# A minibinder for an antibiotic biosynthesis monooxygenase

The target is an antibiotic biosynthesis monooxygenase from Lentisphaerota.

Target sequence: MIYVLATSELNEGCKEKFLEIVKANVPKVLAEEGCIMYTPTVDFPSGLSAQKEVRANSVTFIEGWESMDHLMKHLQSAHMAEFRKNVNGMRKSSTMNVVTPA

Starting binder: GPEEERQRRIAWIELRIREADSGRERAKESFRRDLAEQESRRGDPKMFASPEDAEKLIAATKEAHEAEMEYFELARGAYEAARAELLAQ

Predicted complex (target, then binder):
Amino acid sequence: MIYVLATSELNEGCKEKFLEIVKANVPKVLAEEGCIMYTPTVDFPSGLSAQKEVRANSVTFIEGWESMDHLMKHLQSAHMAEFRKNVNGMRKSSTMNVVTPA
Amino acid sequence: GPEEERQRRIAWIELRIREADSGRERAKESFRRDLAEQESRRGDPKMFASPEDAEKLIAATKEAHEAEMEYFELARGAYEAARAELLAQ
């Protein structure tokens, strides 16, 4: 079991178009072998003090993969290469945390 | 062999469909519960600093629920299409 938390900080004005491209790609990712979960998310205005900011231009992907091999195949897939091409120039920065149950 | 792998892939997709359907029903139940609690505590200063804050959370909860239902529709559609392709082979 591999989980991924990947956050992209988007350039101003890019969020709507970025999410449109993401939503078109989600079904292709969900159909991949070993994909347990693939969910694009946005910050929720919880009101909790531990949530320091509701980030207006962030998209966080919450992902689940059966194995590291399945995650690697995902990253090398044709539809992910096309996704990266279609969103080129929209992301200011990105982070990725690859994690496993403790 | 190839037929064994195809059957394993079909079983995997059918599991994904069942889990998506269960997740969808749990999400509907959680939404009803969350919304009811927020509405009943709308005027509680320990819960909300202002009526505006209460309305923001209620609106955000409704928007999040609609997006989650759309996500389950997309997921189920993707799995059904993949299943149909494998069954046709």
């Amino acid at each position: 079991m591999i989980y991924v938390l990947a956050t992209s900080e988007l350039n101003e004005g890019c969020k709507e178009k970025f999410l449109e491209i993401v939503k078109a790609n989600v079904p292709k990712v969900l159909a991949e072998e070993g994909c347990i979960m693939y969910t694009p998310t946005v910050d929720f205005p919880s009101g909790l003090s531990a949530q320091k900011e509701v980030r207006a231009n962030s998209v966080t992907f919450i992902e689940g993969w059966e194995s590291m091999d399945h995650l690697m195949k995902h990253l090398q897939s044709a539809h992910m290469a096309e996704f990266r091409k279609n969103v080129n120039g929209m992301r200011k920065s990105s982070t990725m945390n690859v994690v496993t149950p403790a | 062999g190839p037929e064994e792998e195809r059957q394993r892939r079909i079983a995997w997709i059918e599991l994904r469909i069942r889990e998506a359907d269960s997740g969808r029903e749990r999400a509907k139940e959680s939404f009803r519960r969350d919304l009811a609690e927020q509405e009943s505590r709308r005027g509680d200063p320990k819960m909300f600093a202002s009526p505006e804050d209460a309305e923001k959370l209620i609106a955000a909860t409704k928007e999040a629920h609609e997006a989650e239902m759309e996500y389950f529709e997309l997921a189920r559609g993707a799995y059904e299409a993949a299943r149909a392709e494998l069954l046709a082979q």

All structures and outcomes here come from computation, and none was measured in an experiment.

## The target's Phe44 loop and the binder's two helices

The first variant carries A60M. Ala60, on the binder's second helix, rests against target loop residues Phe44 and Pro45. This variant is predicted to bind far less well than the start, which remains the working design. It has no reliable placement on the target, perhaps because methionine needs more room than the loop allows.

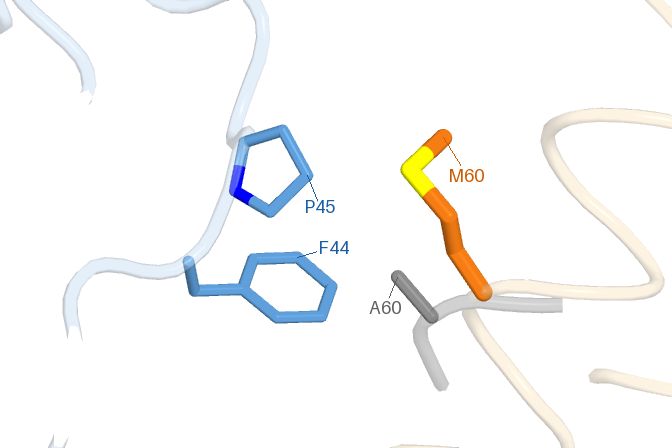
A60M beside target Phe44 and Pro45, with the old side chain gray, the new one orange and target residues blue. Here and below, any dashes link polar atoms that lie close in one sampled model; the text follows the consensus of the predictions, so the two can differ.

Q38M replaces a glutamine on the binder's first helix that makes no lasting target contact. The complex is likely about as tight as before, and the substitution is not kept. Met38 also finds no partner. Binder Arg9 loses its contacts with target Ala31 and Glu33, which suggests that they contribute little.

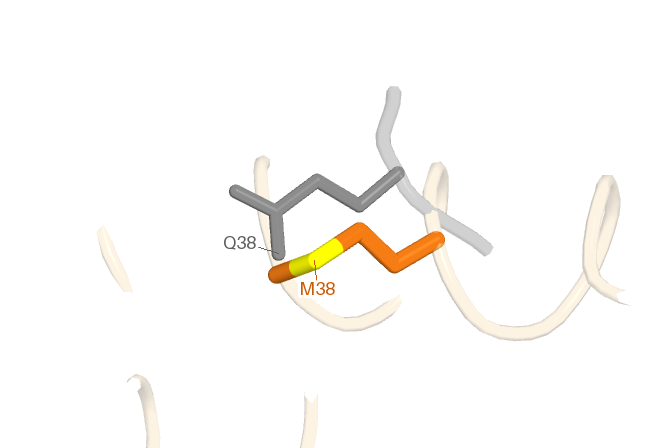
Q38M, with no target residue near enough to draw.

A60R/A82I changes the alanine against the Phe44 loop and another second-helix alanine that grazes target Ala31. Together they reduce predicted binding and are dropped. The bound arrangement is uncertain. Arginine may crowd the loop, but its effect cannot be separated from that of Ile82.

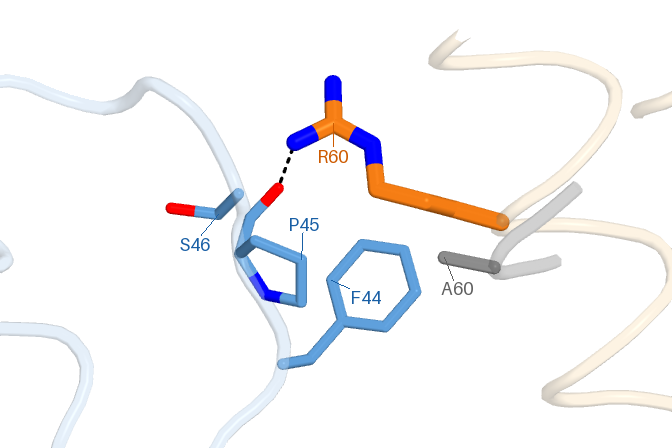
A60R with target Phe44, Pro45 and Ser46.

R9N/A60S alters the same loop-facing alanine along with binder Arg9, which hydrogen-bonds to the backbone of target Ala31 and leans on Glu33. Bearing both, the binder is expected to bind much less strongly, so the start stays. No dependable pose emerges. Asparagine has less reach than arginine, and serine brings a hydroxyl to a nonpolar patch; either could matter.

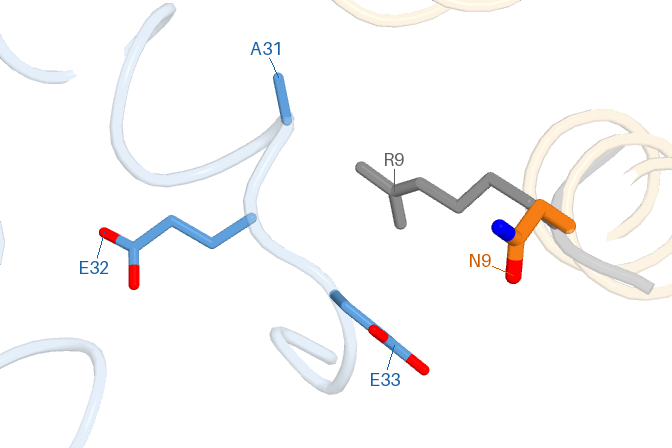
R9N overlaid on the working design's pose, with target Ala31, Glu32 and Glu33.

## The target helix from Lys23 to Ala31 and nearby loops

I13F replaces a first-helix isoleucine with no consistent target contact. The variant is predicted to outperform the start by a wide margin and becomes the working design. Phe13 lies against target Ala31. Elsewhere, binder Leu74 gains contact with target Lys23 and binder Ala78 with target Leu30, while binder Tyr71 loses its packing against target Leu30 and Tyr38. These scattered changes suggest that the binder settles differently against the target helix.

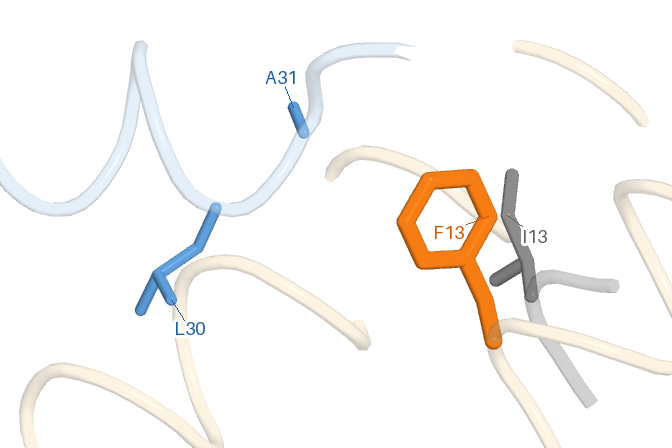
I13F with target Leu30 and Ala31.

L74E/A81E puts two glutamates on the second helix. Leu74 nestles against target Lys23, Val26 and Pro27, whereas Ala81 has no regular partner. The complex is likely much looser, and the pair is discarded. Glu74 only brushes Pro27, Glu81 stays unengaged, and binder Ala78 loses target Leu30. Placing a charge on a largely nonpolar surface is the probable cost, although neither substitution is tested alone.

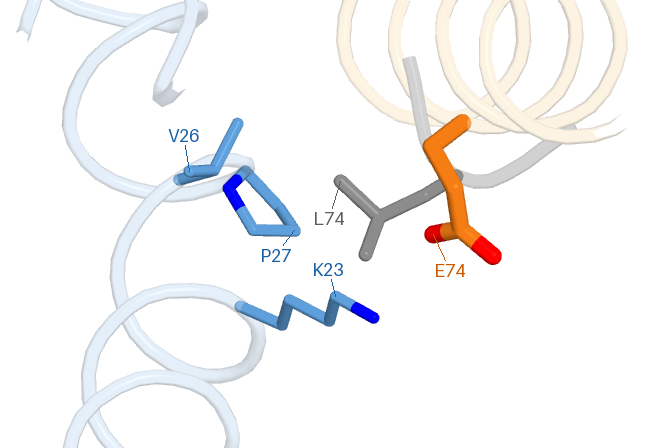
L74E with target Lys23, Val26 and Pro27.

E5R reverses the charge of Glu5, which sits on the first helix close to the negatively charged target Glu33. It boosts predicted binding and joins the working design. Arg5 forms a salt bridge with Glu33, so the gain plausibly comes from turning repulsion into attraction.

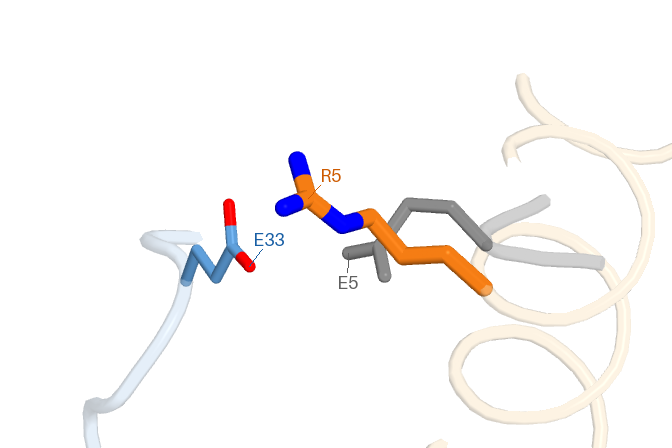
E5R with target Glu33.

A60I returns to binder Ala60, which now touches target Pro45. The binder is modelled to bind much less strongly, so alanine stays. Ile60 still meets Pro45, but binder Leu57 loses target Phe44. The larger, branched side chain may prop the helix away from the loop, in keeping with the other variants that enlarge this position.

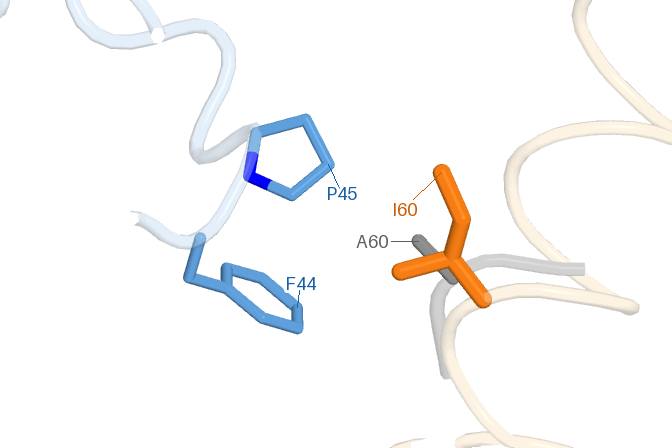
A60I with target Phe44 and Pro45.

R16M/L74V alters both binder helices. Arg16 hydrogen-bonds to the backbone of target Ile36, and Leu74 covers target Lys23, Val26 and Pro27. The variant falls far short of the working design in predicted binding and is set aside. Its position on the target is unresolved. Methionine's side chain cannot donate that hydrogen bond and valine is shorter than leucine, so either change could be responsible.

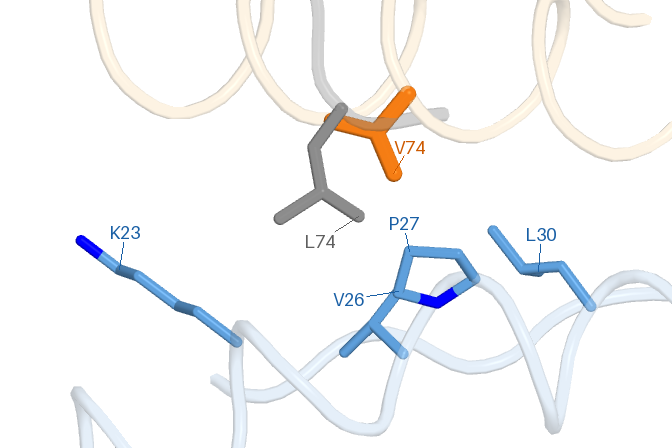
L74V with target Lys23, Val26, Pro27 and Leu30.

F13M swaps the binder ring lying against target Ala31 for a flexible chain. The complex is likely little different in strength, and Phe13 is retained. Met13 hardly reaches Ala31, so that contact alone does not explain the earlier gain over isoleucine. Phenylalanine and methionine both lack isoleucine's branch next to the backbone, which may suit this helical position.

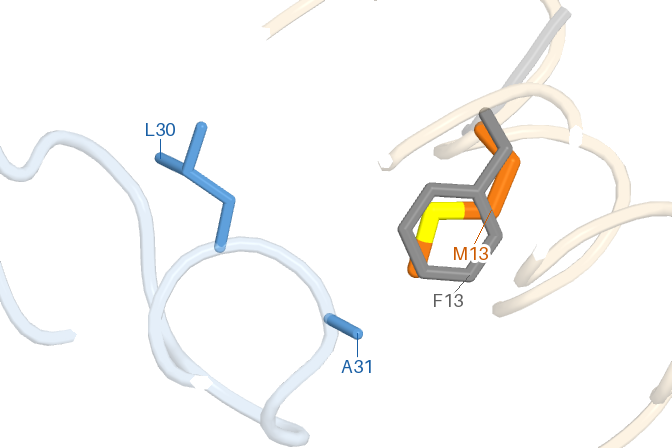
F13M with target Leu30 and Ala31.

L74K/A82V changes the leucine over target Lys23, Val26 and Pro27 and the alanine skimming target Ala31. The pair sharply reduces computed binding and is not carried forward. There is no trustworthy pose to inspect. Lys74 might be repelled by target Lys23 and fit the nonpolar surface poorly, though Val82 may also contribute.

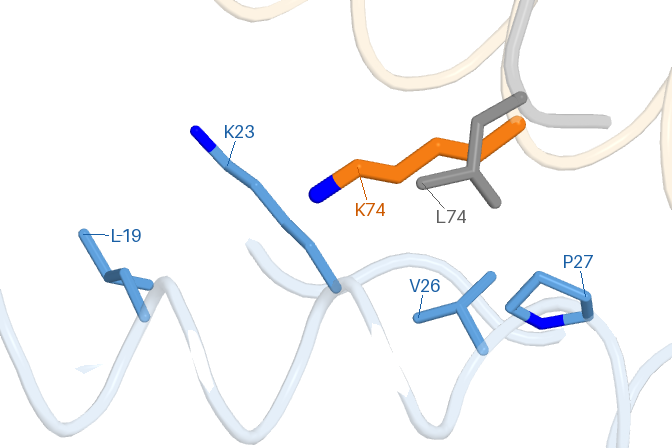
L74K overlaid on the working design's pose, with target Leu19, Lys23, Val26 and Pro27.

A78V enlarges a second-helix alanine tucked against target Pro27 and Leu30. With it, the binder is expected to bind far more weakly, and Ala78 stays. Val78 keeps both contacts and adds target Ala31, while binder Trp12 gains target Gly34 and Glu66. However, binder Arg9 loses its hydrogen bond, and target Lys23 loses both its salt bridge to binder Glu70 and its packing with binder Leu74. The extra bulk seems to shift the binder, so new contacts need not mean a better fit.

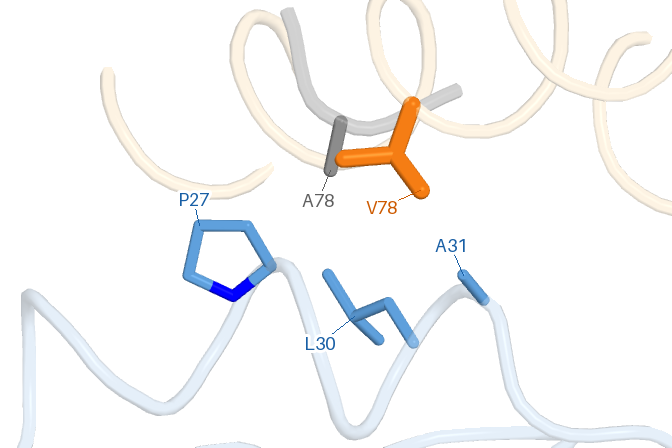
A78V with target Pro27, Leu30 and Ala31.

A78L puts a longer side chain in the same spot against target Pro27 and Leu30. It is predicted to underperform the working design badly and is rejected. No convincing bound arrangement is found. Because leucine is comfortable in helices, size is the likelier problem it shares with valine.

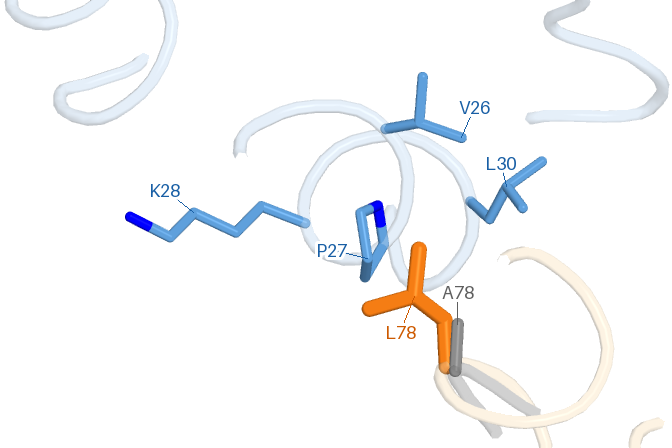
A78L overlaid on the working design's pose, with target Val26, Pro27, Lys28 and Leu30.

## The target strand at Tyr38 and its flanks

A67L/Y71W changes two second-helix residues. Ala67 has no persistent target contact, while Tyr71 hydrogen-bonds to the backbone of target Tyr38 and to Thr39, against which it also packs. The complex is likely tighter, and both substitutions enter the working design. Trp71 gives up the hydrogen bonds but spreads across target Val26, Tyr38, Thr39 and Pro40; Leu67 finds no steady partner. Broader aromatic packing is a plausible explanation, but no variant separates the two substitutions.

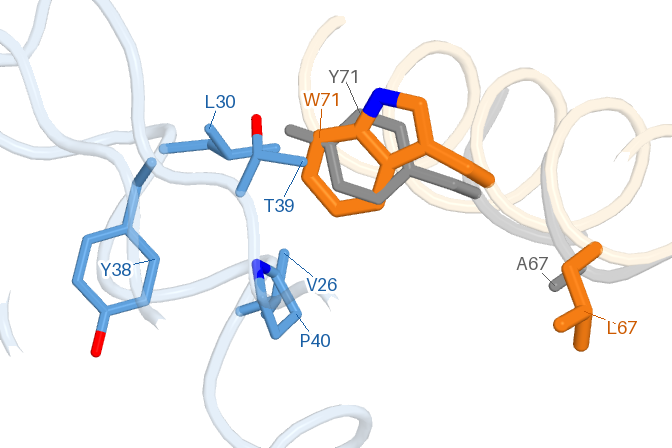
A67L/Y71W with target Val26, Leu30, Tyr38, Thr39 and Pro40.

Y79L removes a second-helix ring that rests on target Leu30. It greatly reduces predicted binding, so Tyr79 is kept. Leu79 scarcely meets Leu30, and a new contact between binder Ala82 and target Ala31 apparently does not compensate. The ring's reach and shape seem to matter more than hydrophobicity alone.

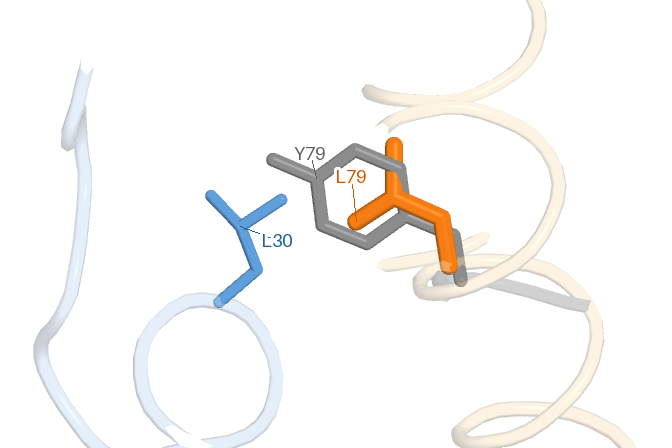
Y79L with target Leu30.

A64V/A78L enlarges two binder alanines: Ala64 against target Phe44, and Ala78 against target Pro27 and Leu30. This binder is expected to bind much less strongly, leaving the working design unchanged. It cannot be placed with confidence. A78L alone already causes a large predicted loss, so the pair says little about Val64.

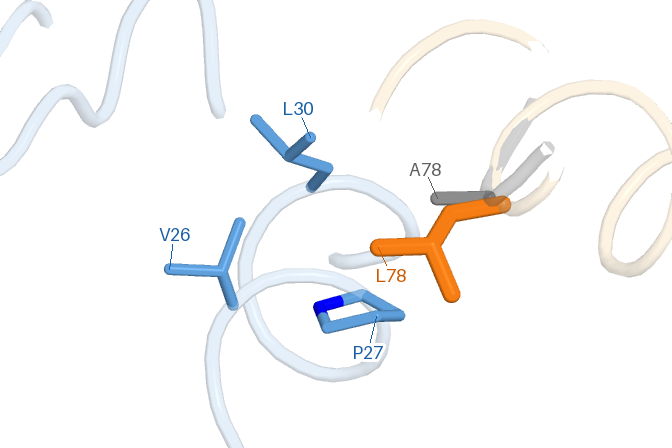
A78L overlaid on the working design's pose, with target Val26, Pro27 and Leu30.

## The whole interface

The best design of the series carries E5R/I13F/A67L/Y71W. It is predicted to bind far better than the start, through a confidently modelled interface.

Its sequence: GPEERRQRRIAWFELRIREADSGRERAKESFRRDLAEQESRRGDPKMFASPEDAEKLIAATKEAHELEMEWFELARGAYEAARAELLAQ

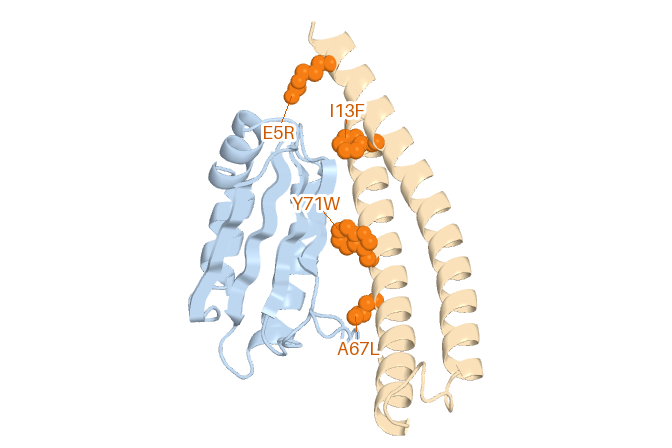
The final complex, with the target pale blue, the binder pale orange and side chains that differ from the start as orange spheres.

On the binder's first helix, the predictions favor a positive charge at position 5, opposite target Glu33, and phenylalanine or methionine over isoleucine at 13. Binder Arg9 and Arg16 hydrogen-bond to the target backbone and binder Trp12 lies on target Ile36, though none of these binder residues is changed alone.

On the second helix, they favor broad nonpolar side chains where there is room: Leu74 on the target helix, Tyr79 on target Leu30, and Trp71, introduced with Leu67, across the target strand. Where the surfaces approach closely, at binder positions 60 and 78, they favor alanine. Binder Leu57 and Ala64 complete the contact with target Phe44. The predictions argue against added bulk at 60 or 78 and against trading the ring at 79 for leucine. On the evidence of paired substitutions, they also disfavor a charged or shorter side chain at 74.